# Shaping a minibinder against a response regulator domain

The target was a response regulatory domain-containing protein from an Acidobacteriota bacterium. Its binding site was a helix with exposed hydrophobic side chains and an acidic edge, together with a neighbouring loop.

Target sequence: MPRKILVVEDNDMNMQLVEFLLEEGGYDIVKAASGEEALAITREGETAPDLILMDIHLPGMDGLSVVREMKTNERTRRIPILALTAHAMRGDKDRFLEAGCDGYISKPIDVKTFISSIEQYLA

Starting 88-residue minibinder: MEESKEEIEKEFEEIMEEINKIEELLKEIQSKKDKKELRKLIEKIQNLRKFLKKISDDKDFELAKRFAKRQLKKLKEEVYKIIEEVKE

A model of the two together, with the target as the first chain:
């Protein structure tokens, strides 16, 4: 059974690249373009994803707020969450960890290392 | 059946050249009939070219080529739709 990854990203080109890379890596993908959609998917899905890629800078609902909510929810709190971020400034890593992120991946995505970065969080 | 690195790199550059030709065509049409949708597509092409160039810098031309080919197919579909709309 392929591992399932929820990708929360509103930028179409980033989503398409991530989808392509995950398919090449043998993963199943569930896509959400907003934090609200991601939360709905996790509430209604038959099976939980094995990992969540979360764009922190979503329009509307704040991505870190989505992470906090997922980490308080019994269905999702144990799922590794990796932040996708274009900005890794001073203090950003602390904010990601405080919200409950397990790690982060910088944008632009490095196609060479993307899959291996994710696999570190998959048991 | 195995493609050489040189063949993969050449095919990637051919895709990039085709993207450039599409951009030039759309800019020519825009100069005659300036439409918002056409400006947006041209901006998307410019961003796509930069994006594809950046991922090829990782020296994995096989992945870059396959992704670029997929993007070019989608671009051609969008171009067809916009050209039909401009004709109206």
């Amino acid at each position: 059974m392929p591992r399932k990854i929820l990708v929360v990203e509103d930028n179409d080109m980033n989503m398409q690249l991530v989808e392509f890379l995950l398919e090449e890596g043998g993963y199943d993908i569930v896509k959400a373009a907003s934090g609200e959609e991601a939360l709905a998917i996790t509430r209604e899905g038959e099976t939980a994803p094995d990992l969540i890629l979360m764009d922190i800078h979503l329009p509307g609902m704040d991505g870190l707020s989505v992470v906090r909510e997922m980490k308080t929810n019994e269905r999702t709190r144990r799922i590794p969450i990796l932040a996708l971020t274009a900005h890794a400034m001073r203090g950003d890593k602390d904010r990601f960890l405080e919200a409950g992120c397990d790690g982060y991946i910088s944008k632009p995505i490095d196609v060479k290392t993307f899959i291996s970065s994710i696999e570190q969080y998959l048991a | 059946m195995e493609e050489s690195k040189e063949e993969i790199e050449k095919e990637f550059e051919e895709i990039m050249e085709e993207i450039n030709k599409i951009e030039e065509l759309l800019k020519e049409i825009q100069s005659k009939k300036d439409k918002k949708e056409l400006r947006k597509l041209i901006e998307k092409i410019q961003n796509l070219r930069k994006f594809l160039k950046k991922i090829s810098d990782d020296k994995d031309f096989e992945l870059a080529k396959r992704f670029a080919k997929r993007q070019l197919k989608k671009l051609k579909e969008e171009v067809y739709k916009i050209i039909e709309e401009v004709k109206e």

All structures and binding changes described here came from computation, and none was measured. Target residues are labelled as such, and all others belong to the binder.

At the start, binder helix 2 lay against target Met13, Leu17 and Pro108, while helix 3 covered target Gln16, Leu17 and Phe20 and reached the acidic edge. Each variant was built on and compared with the baseline, the best design up to that point.

## Along the target helix

The first variant was Asn47→Glu + Asp58→Glu + Phe67→Ile. Asn47 had no stable partner, Asp58 hydrogen-bonded to the backbone of target Val111 near the like-charged target Asp110, and Phe67 covered target Gln16, Leu17 and Phe20. Predicted affinity fell. No reliable complex emerged, perhaps because isoleucine could not fill in for the broad ring.

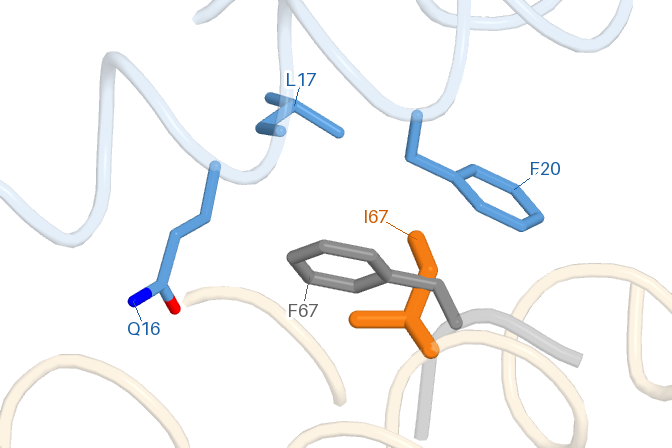
Phe67→Ile beside target Gln16, Leu17 and Phe20, with the old side chain gray, the new one orange and target residues blue. Dashes in these pictures mark polar contacts in a single prediction; only those that persist from model to model count as bonds in the text.

In Ile55→Val + Leu63→Ile + Lys74→Met, Ile55 had grazed target Leu17 and Val111, Leu63 had rested on target Phe20, and Lys74 had hydrogen-bonded to target Gln16. Predicted binding was about level, and the baseline stayed. The new side chains made faint contact at most, but Gln71 settled against target Gln16, possibly compensating.

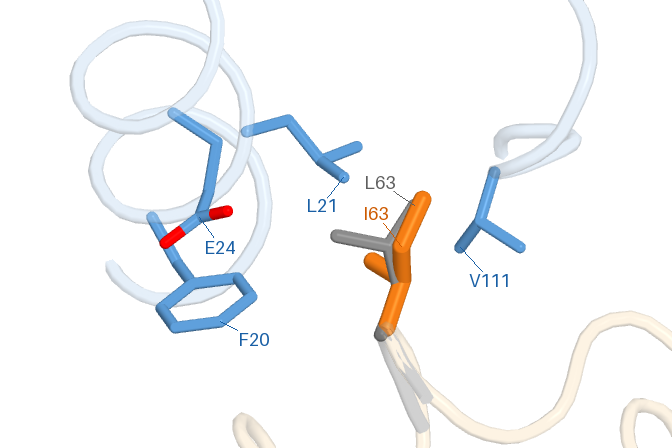
Leu63→Ile with target Phe20, Leu21, Glu24 and Val111.

Leu48→Trp + Phe51→Leu + Lys54→Tyr altered helix 2, where Leu48 met target Met13, Phe51 met target Met13 and Leu17, and Lys54 met target Pro108. The variant roughly tied in silico and was not kept. Trp48 hydrogen-bonded to target Gln16, and Tyr54 reached target Leu17 and Ile109, bonding to the latter's backbone. Losses may have offset these gains: Leu51 and Phe67 both left target Leu17, and Lys74 lost its hydrogen bond.

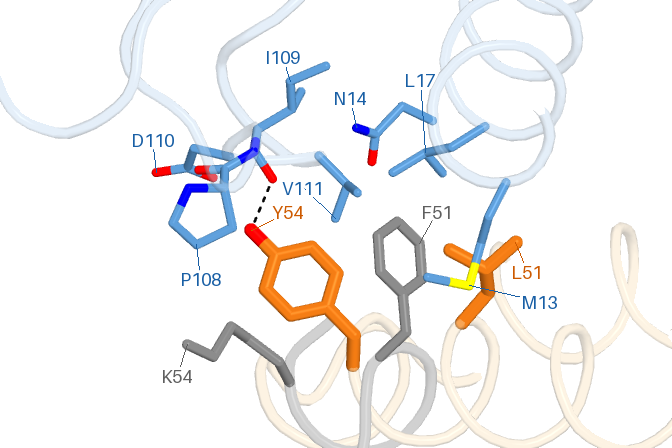
Lys54→Tyr + Phe51→Leu near target Met13, Leu17, Pro108 and Ile109.

Arg66→Ile + Lys74→Arg replaced an arginine that lay on target Phe20 and paired with target Glu24, plus the lysine bonded to target Gln16. The pair was predicted to impair binding. The binder could not be placed with confidence, plausibly because isoleucine cannot form the salt bridge.

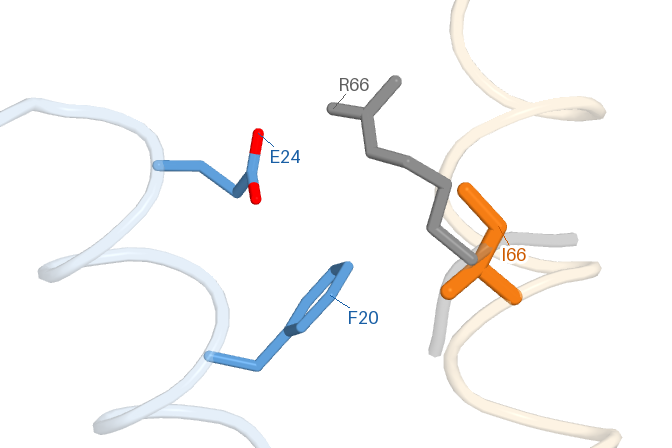
Arg66→Ile beside target Phe20 and Glu24.

Next came Lys44→Arg + Lys54→Leu + Gln71→Glu. Lys44 had no lasting contact, Lys54 touched target Pro108, and Gln71 hydrogen-bonded to target Gln16. This variant came out behind in the prediction. Its placement was uncertain, though a new negative charge may have suited the acidic target helix poorly.

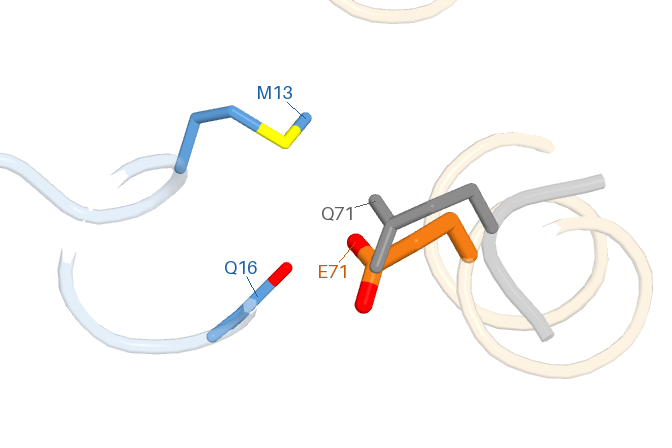
Gln71→Glu near target Met13 and Gln16.

Ile55→Leu + Phe67→Leu + Arg70→Lys changed the light contact with target Leu17 and Val111, the central ring, and an arginine that lay on target Phe20 and paired with target Glu23. It underperformed in silico. No dependable arrangement was found, and thinner coverage of target Phe20 was one possible cause.

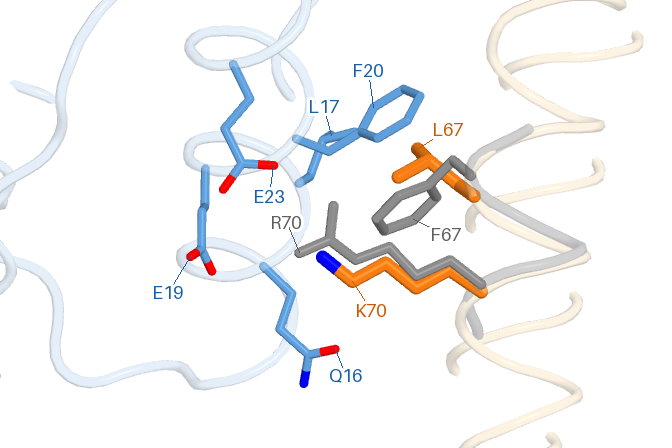
Phe67→Leu + Arg70→Lys laid onto the earlier design's pose, with target Leu17, Phe20 and Glu23.

## Between the target helix and loop

Leu63→Ile + Gln71→Met changed a contact with target Phe20 and a hydrogen bond to target Gln16, respectively. Predicted affinity rose sharply, and this became the baseline. Ile63 now sat against target Val111, and Met71 lay along target Gln16. The branched isoleucine probably suited the loop's valine, while flexible methionine could pack without a hydrogen bond's strict geometry. Ile63 had also appeared in a neutral variant, so neither substitution could take sole credit.

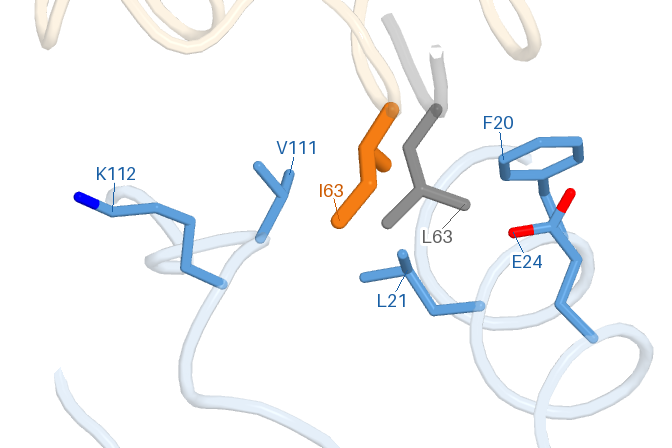
Leu63→Ile among target Phe20, Leu21, Val111 and Lys112.

Of the residues changed in Asp60→Ala + Glu62→Lys + Lys69→Gln, only Asp60 had a steady partner, target Lys112. The set was predicted to improve binding and was carried forward. Ala60 kept that contact, and the other two stayed off the target. Elsewhere, Lys44 paired with target Asp12, Phe51 reached target Val111, and Asp57 leaned on target Lys112, while a few contacts with the target helix faded. A subtle reseating may have been responsible.

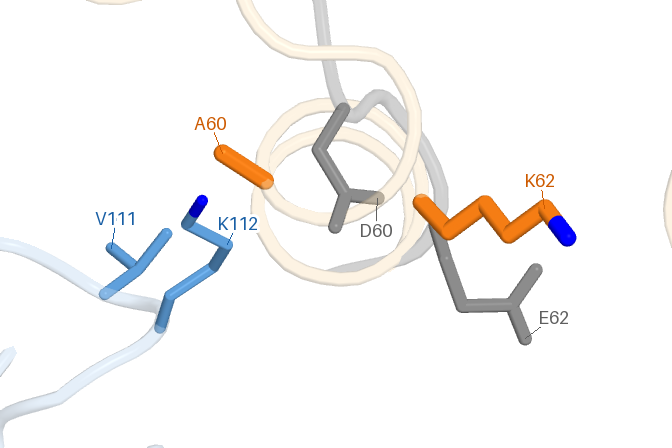
Asp60→Ala + Glu62→Lys with target Val111 and Lys112.

Ala60→Val + Phe67→Leu + Lys74→Arg followed. Ala60 touched target Lys112, Phe67 spanned target Met13, Gln16, Leu17 and Phe20, and Lys74 bonded to target Gln16. The variant came out far behind in the prediction. Val60 added target Val111, and Arg74 paired with target Glu19, albeit near the positive target Lys31. However, Leu67 reached only target Leu17 and Phe20, and Asp57 let go of target Lys112. New contacts apparently could not repay those losses.

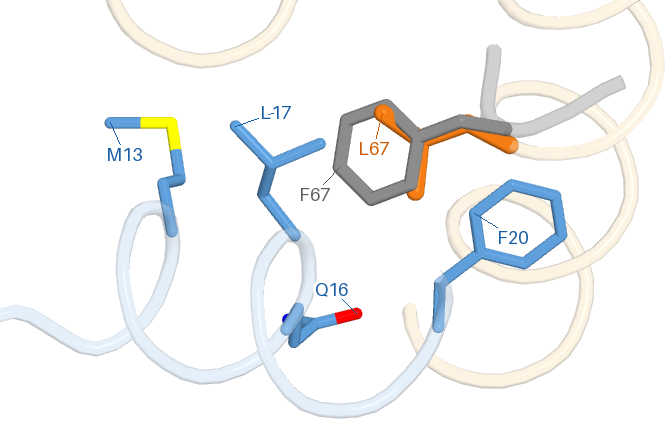
Phe67→Leu against target Met13, Gln16, Leu17 and Phe20.

Before Lys44→His + Asn47→Ile + Met71→Thr, Lys44 paired with target Asp12, Asn47 brushed target Met13, and Met71 lay along target Gln16. Predicted affinity fell steeply. The complex was poorly defined, but threonine may have been too short to replace methionine.

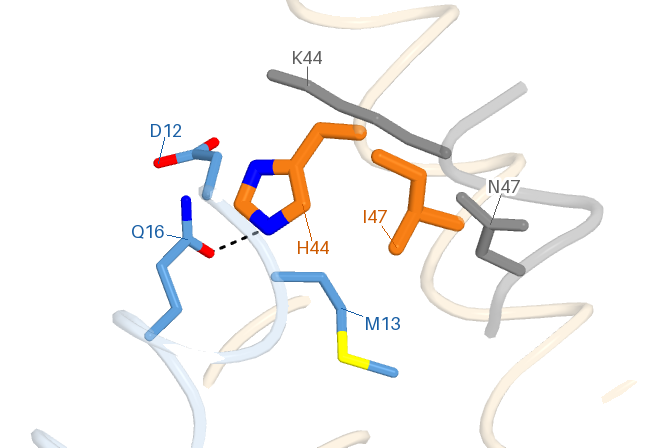
Lys44→His + Asn47→Ile near target Asp12, Met13 and Gln16.

Asp57→Pro + Lys59→Leu + Ile63→Arg centred on target Lys112, which formed a salt bridge with Asp57, grazed Lys59 and, alongside target Val111, touched Ile63. The variant underperformed heavily in silico. Arg63 paired with target Glu24, but the binder shifted, and positions 57, 59 and 60 lost target Lys112. Releasing the loop probably cost more than the new bridge supplied.

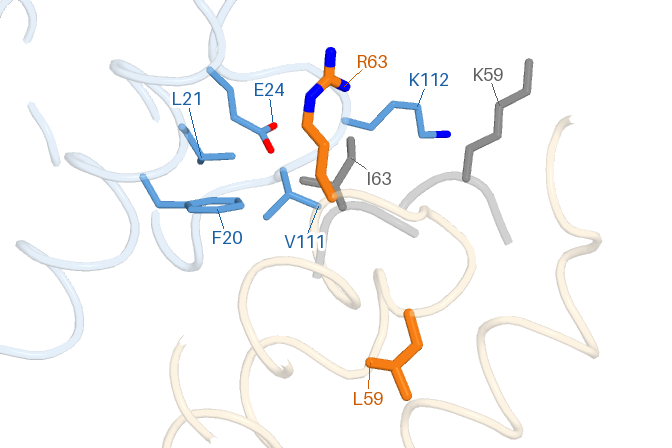
Ile63→Arg + Lys59→Leu with target Glu24, Val111 and Lys112.

Asn47→Leu + Phe67→Ile + Arg70→Lys replaced a faint contact with target Met13, the ring spanning the target helix, and the arginine on target Phe20 and Glu23. It was predicted to impair binding severely. No trustworthy complex resulted; as before, the shorter side chains at 67 and 70 may have lacked reach.

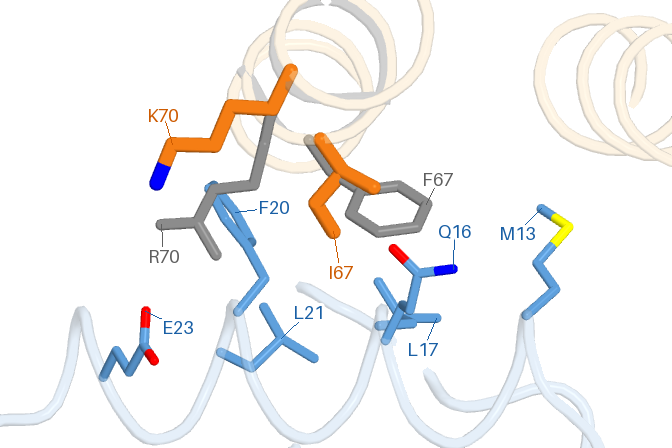
Phe67→Ile + Arg70→Lys superimposed on the earlier design's pose, with target Met13, Leu17, Phe20 and Glu23.

In Leu48→Tyr + Ile63→Tyr + Arg66→Ala, Leu48 had skimmed target Met13, Ile63 had met target Val111 and Lys112, and Arg66 had held target Phe20 and Glu24. The prediction put it far behind. The binding geometry was unresolved, leaving crowding by tyrosine and loss of the arginine as possible causes.

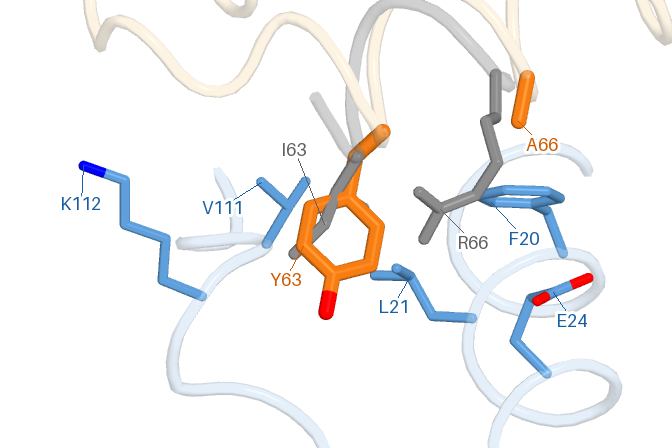
Ile63→Tyr + Arg66→Ala beside target Phe20, Glu24, Val111 and Lys112.

## The rim and beyond

Lys44→Leu + Asn47→Asp + Lys59→Glu changed, in order, the salt bridge to target Asp12 and light contacts with target Met13 and Lys112. It outperformed the baseline in silico and replaced it. Leu44, Asp47 and Met71 gathered on target Met13, and Glu59 lay against target Lys112, while Met71 and Lys74 left target Gln16. Enclosing the hydrophobic methionine and reversing a like charge near the lysine could both have helped.

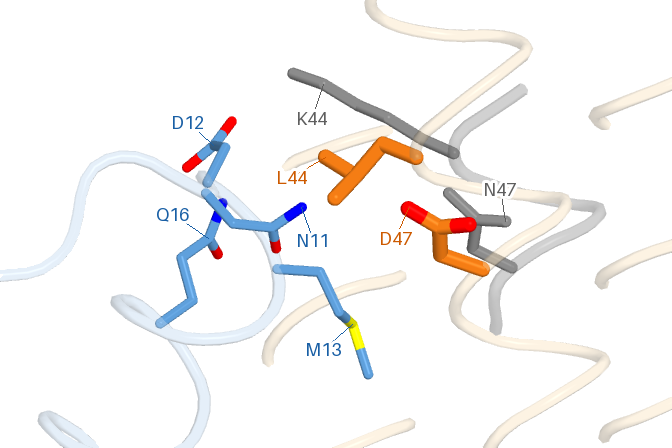
Lys44→Leu + Asn47→Asp around target Asn11, Asp12, Met13 and Gln16.

Met16→Leu + Glu88→Gln involved binder helix 1 and the C-terminus, with neither residue in steady contact. Predicted affinity was essentially unchanged, so the baseline stood. Both positions remained off the interface, which probably explained the result, although Leu44 picked up target Asp12 and Met71 regained target Gln16.

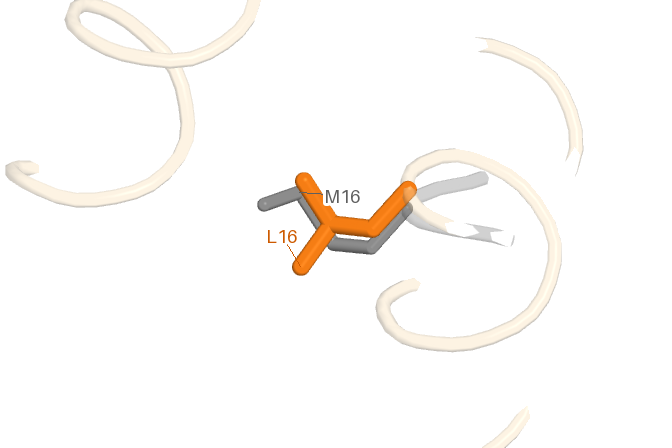
Met16→Leu in the binder, with no target residue close enough to draw.

## The hydrophobic centre

Leu48→Val + Arg66→Ala + Phe67→Leu shortened a residue grazing target Met13, the partner of target Glu24, and the central ring; the last two shared target Phe20. Predicted affinity dropped sharply. The binder had no well-defined position, consistent with too much packing being removed.

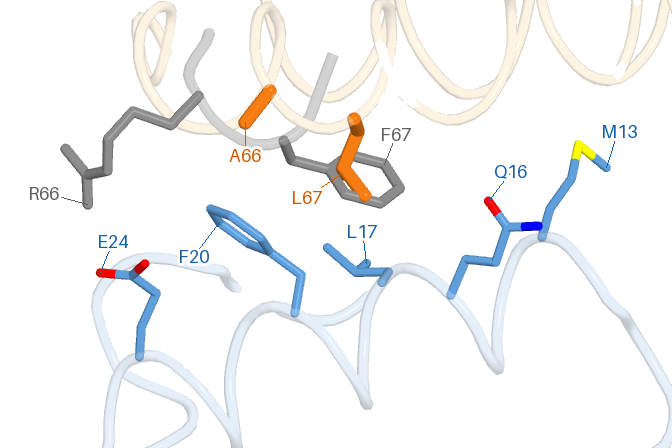
Phe67→Leu + Arg66→Ala with target Leu17, Phe20 and Glu24.

Phe51→Trp + Asp57→Ile + Phe67→Tyr altered both rings over target Met13 and Leu17, along with the salt bridge to target Lys112. The combination was predicted to impair binding greatly. Without a reliable structure, crowding by larger rings could not be separated from loss of the charge pair.

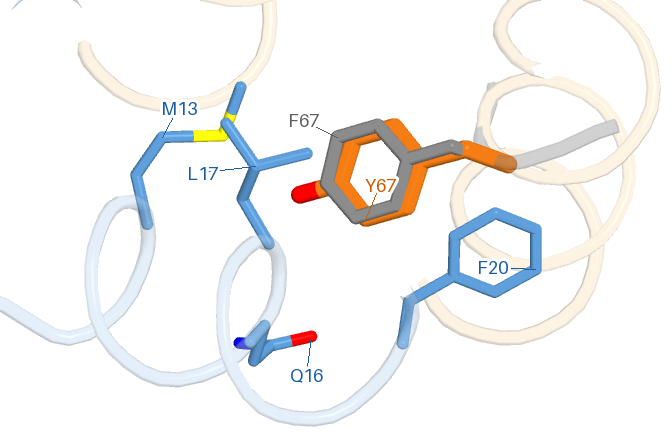
Phe67→Tyr beside target Met13, Gln16, Leu17 and Phe20.

For Asp47→Glu + Phe51→Met + Ala60→Glu, Asp47 had touched target Met13, Phe51 had bridged target Met13, Leu17 and Val111, and Ala60 had met target Lys112. The variant underperformed by a wide margin in silico. Both glutamates kept their predecessors' contacts, but Met51 only brushed target Met13, and Asp57 lost its packing against target Lys112. Losing the ring between helix and loop seemed the likeliest cause.

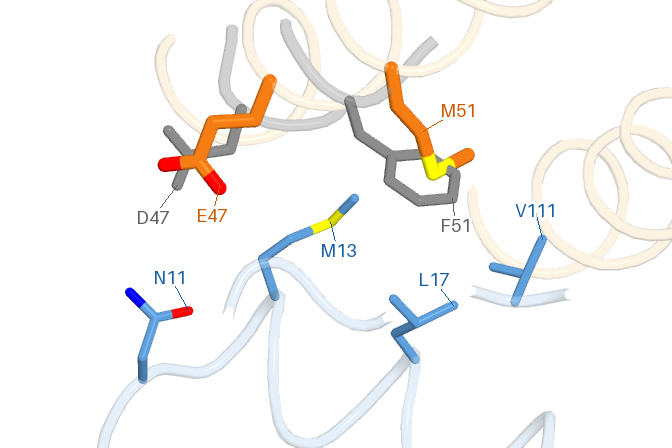
Phe51→Met + Asp47→Glu near target Met13, Leu17 and Val111.

Ile63→Asn + Phe67→Trp + Arg70→Leu replaced the contact with target Val111 and Lys112, the central ring, and the arginine on target Phe20 and Glu23. It came out far behind in the prediction. No convincing complex formed; added polarity, excess bulk or the missing salt bridge could each have contributed.

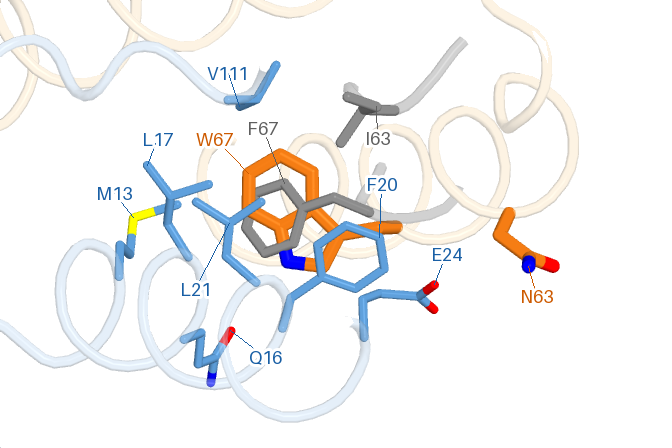
Phe67→Trp + Ile63→Asn among target Met13, Leu17, Phe20 and Val111.

## The whole interface

The best design carried Lys44→Leu + Asn47→Asp + Lys59→Glu + Asp60→Ala + Glu62→Lys + Leu63→Ile + Lys69→Gln + Gln71→Met. It came out far ahead of the start in the prediction, with a confidently modelled interface.

Final sequence: MEESKEEIEKEFEEIMEEINKIEELLKEIQSKKDKKELRKLIELIQDLRKFLKKISDDEAFKIAKRFAQRMLKKLKEEVYKIIEEVKE

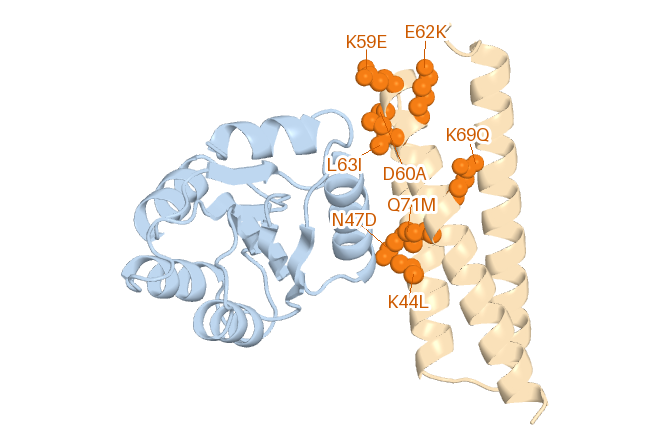
The final complex, with the target pale blue, the binder pale orange and side chains that differ from the start as orange spheres.

Because substitutions came in groups, the preferences at single positions remained inferences. The predictions favored phenylalanine at 67, across target Met13, Gln16, Leu17 and Phe20, and at 51, linking target Met13 and Leu17 to target Val111. They also favored arginines at 66 and 70, long enough to flank target Phe20 while pairing with target Glu24 and Glu23. Around target Met13, the preferred set was hydrophobic Leu44 and Met71 with Asp47. At target Val111 and Lys112, it was nonpolar Ile63, with small Ala60 and acidic Asp57 and Glu59 around the lysine.

The predictions disfavored every variant that replaced Phe67, either arginine or Asp57, as well as those with polar or charged replacements at 63 or 71. Position 51 tolerated leucine once, when Tyr54 covered target Leu17. Overall, they favored keeping the hydrophobic patch covered and the loop engaged over adding salt bridges at the expense of either.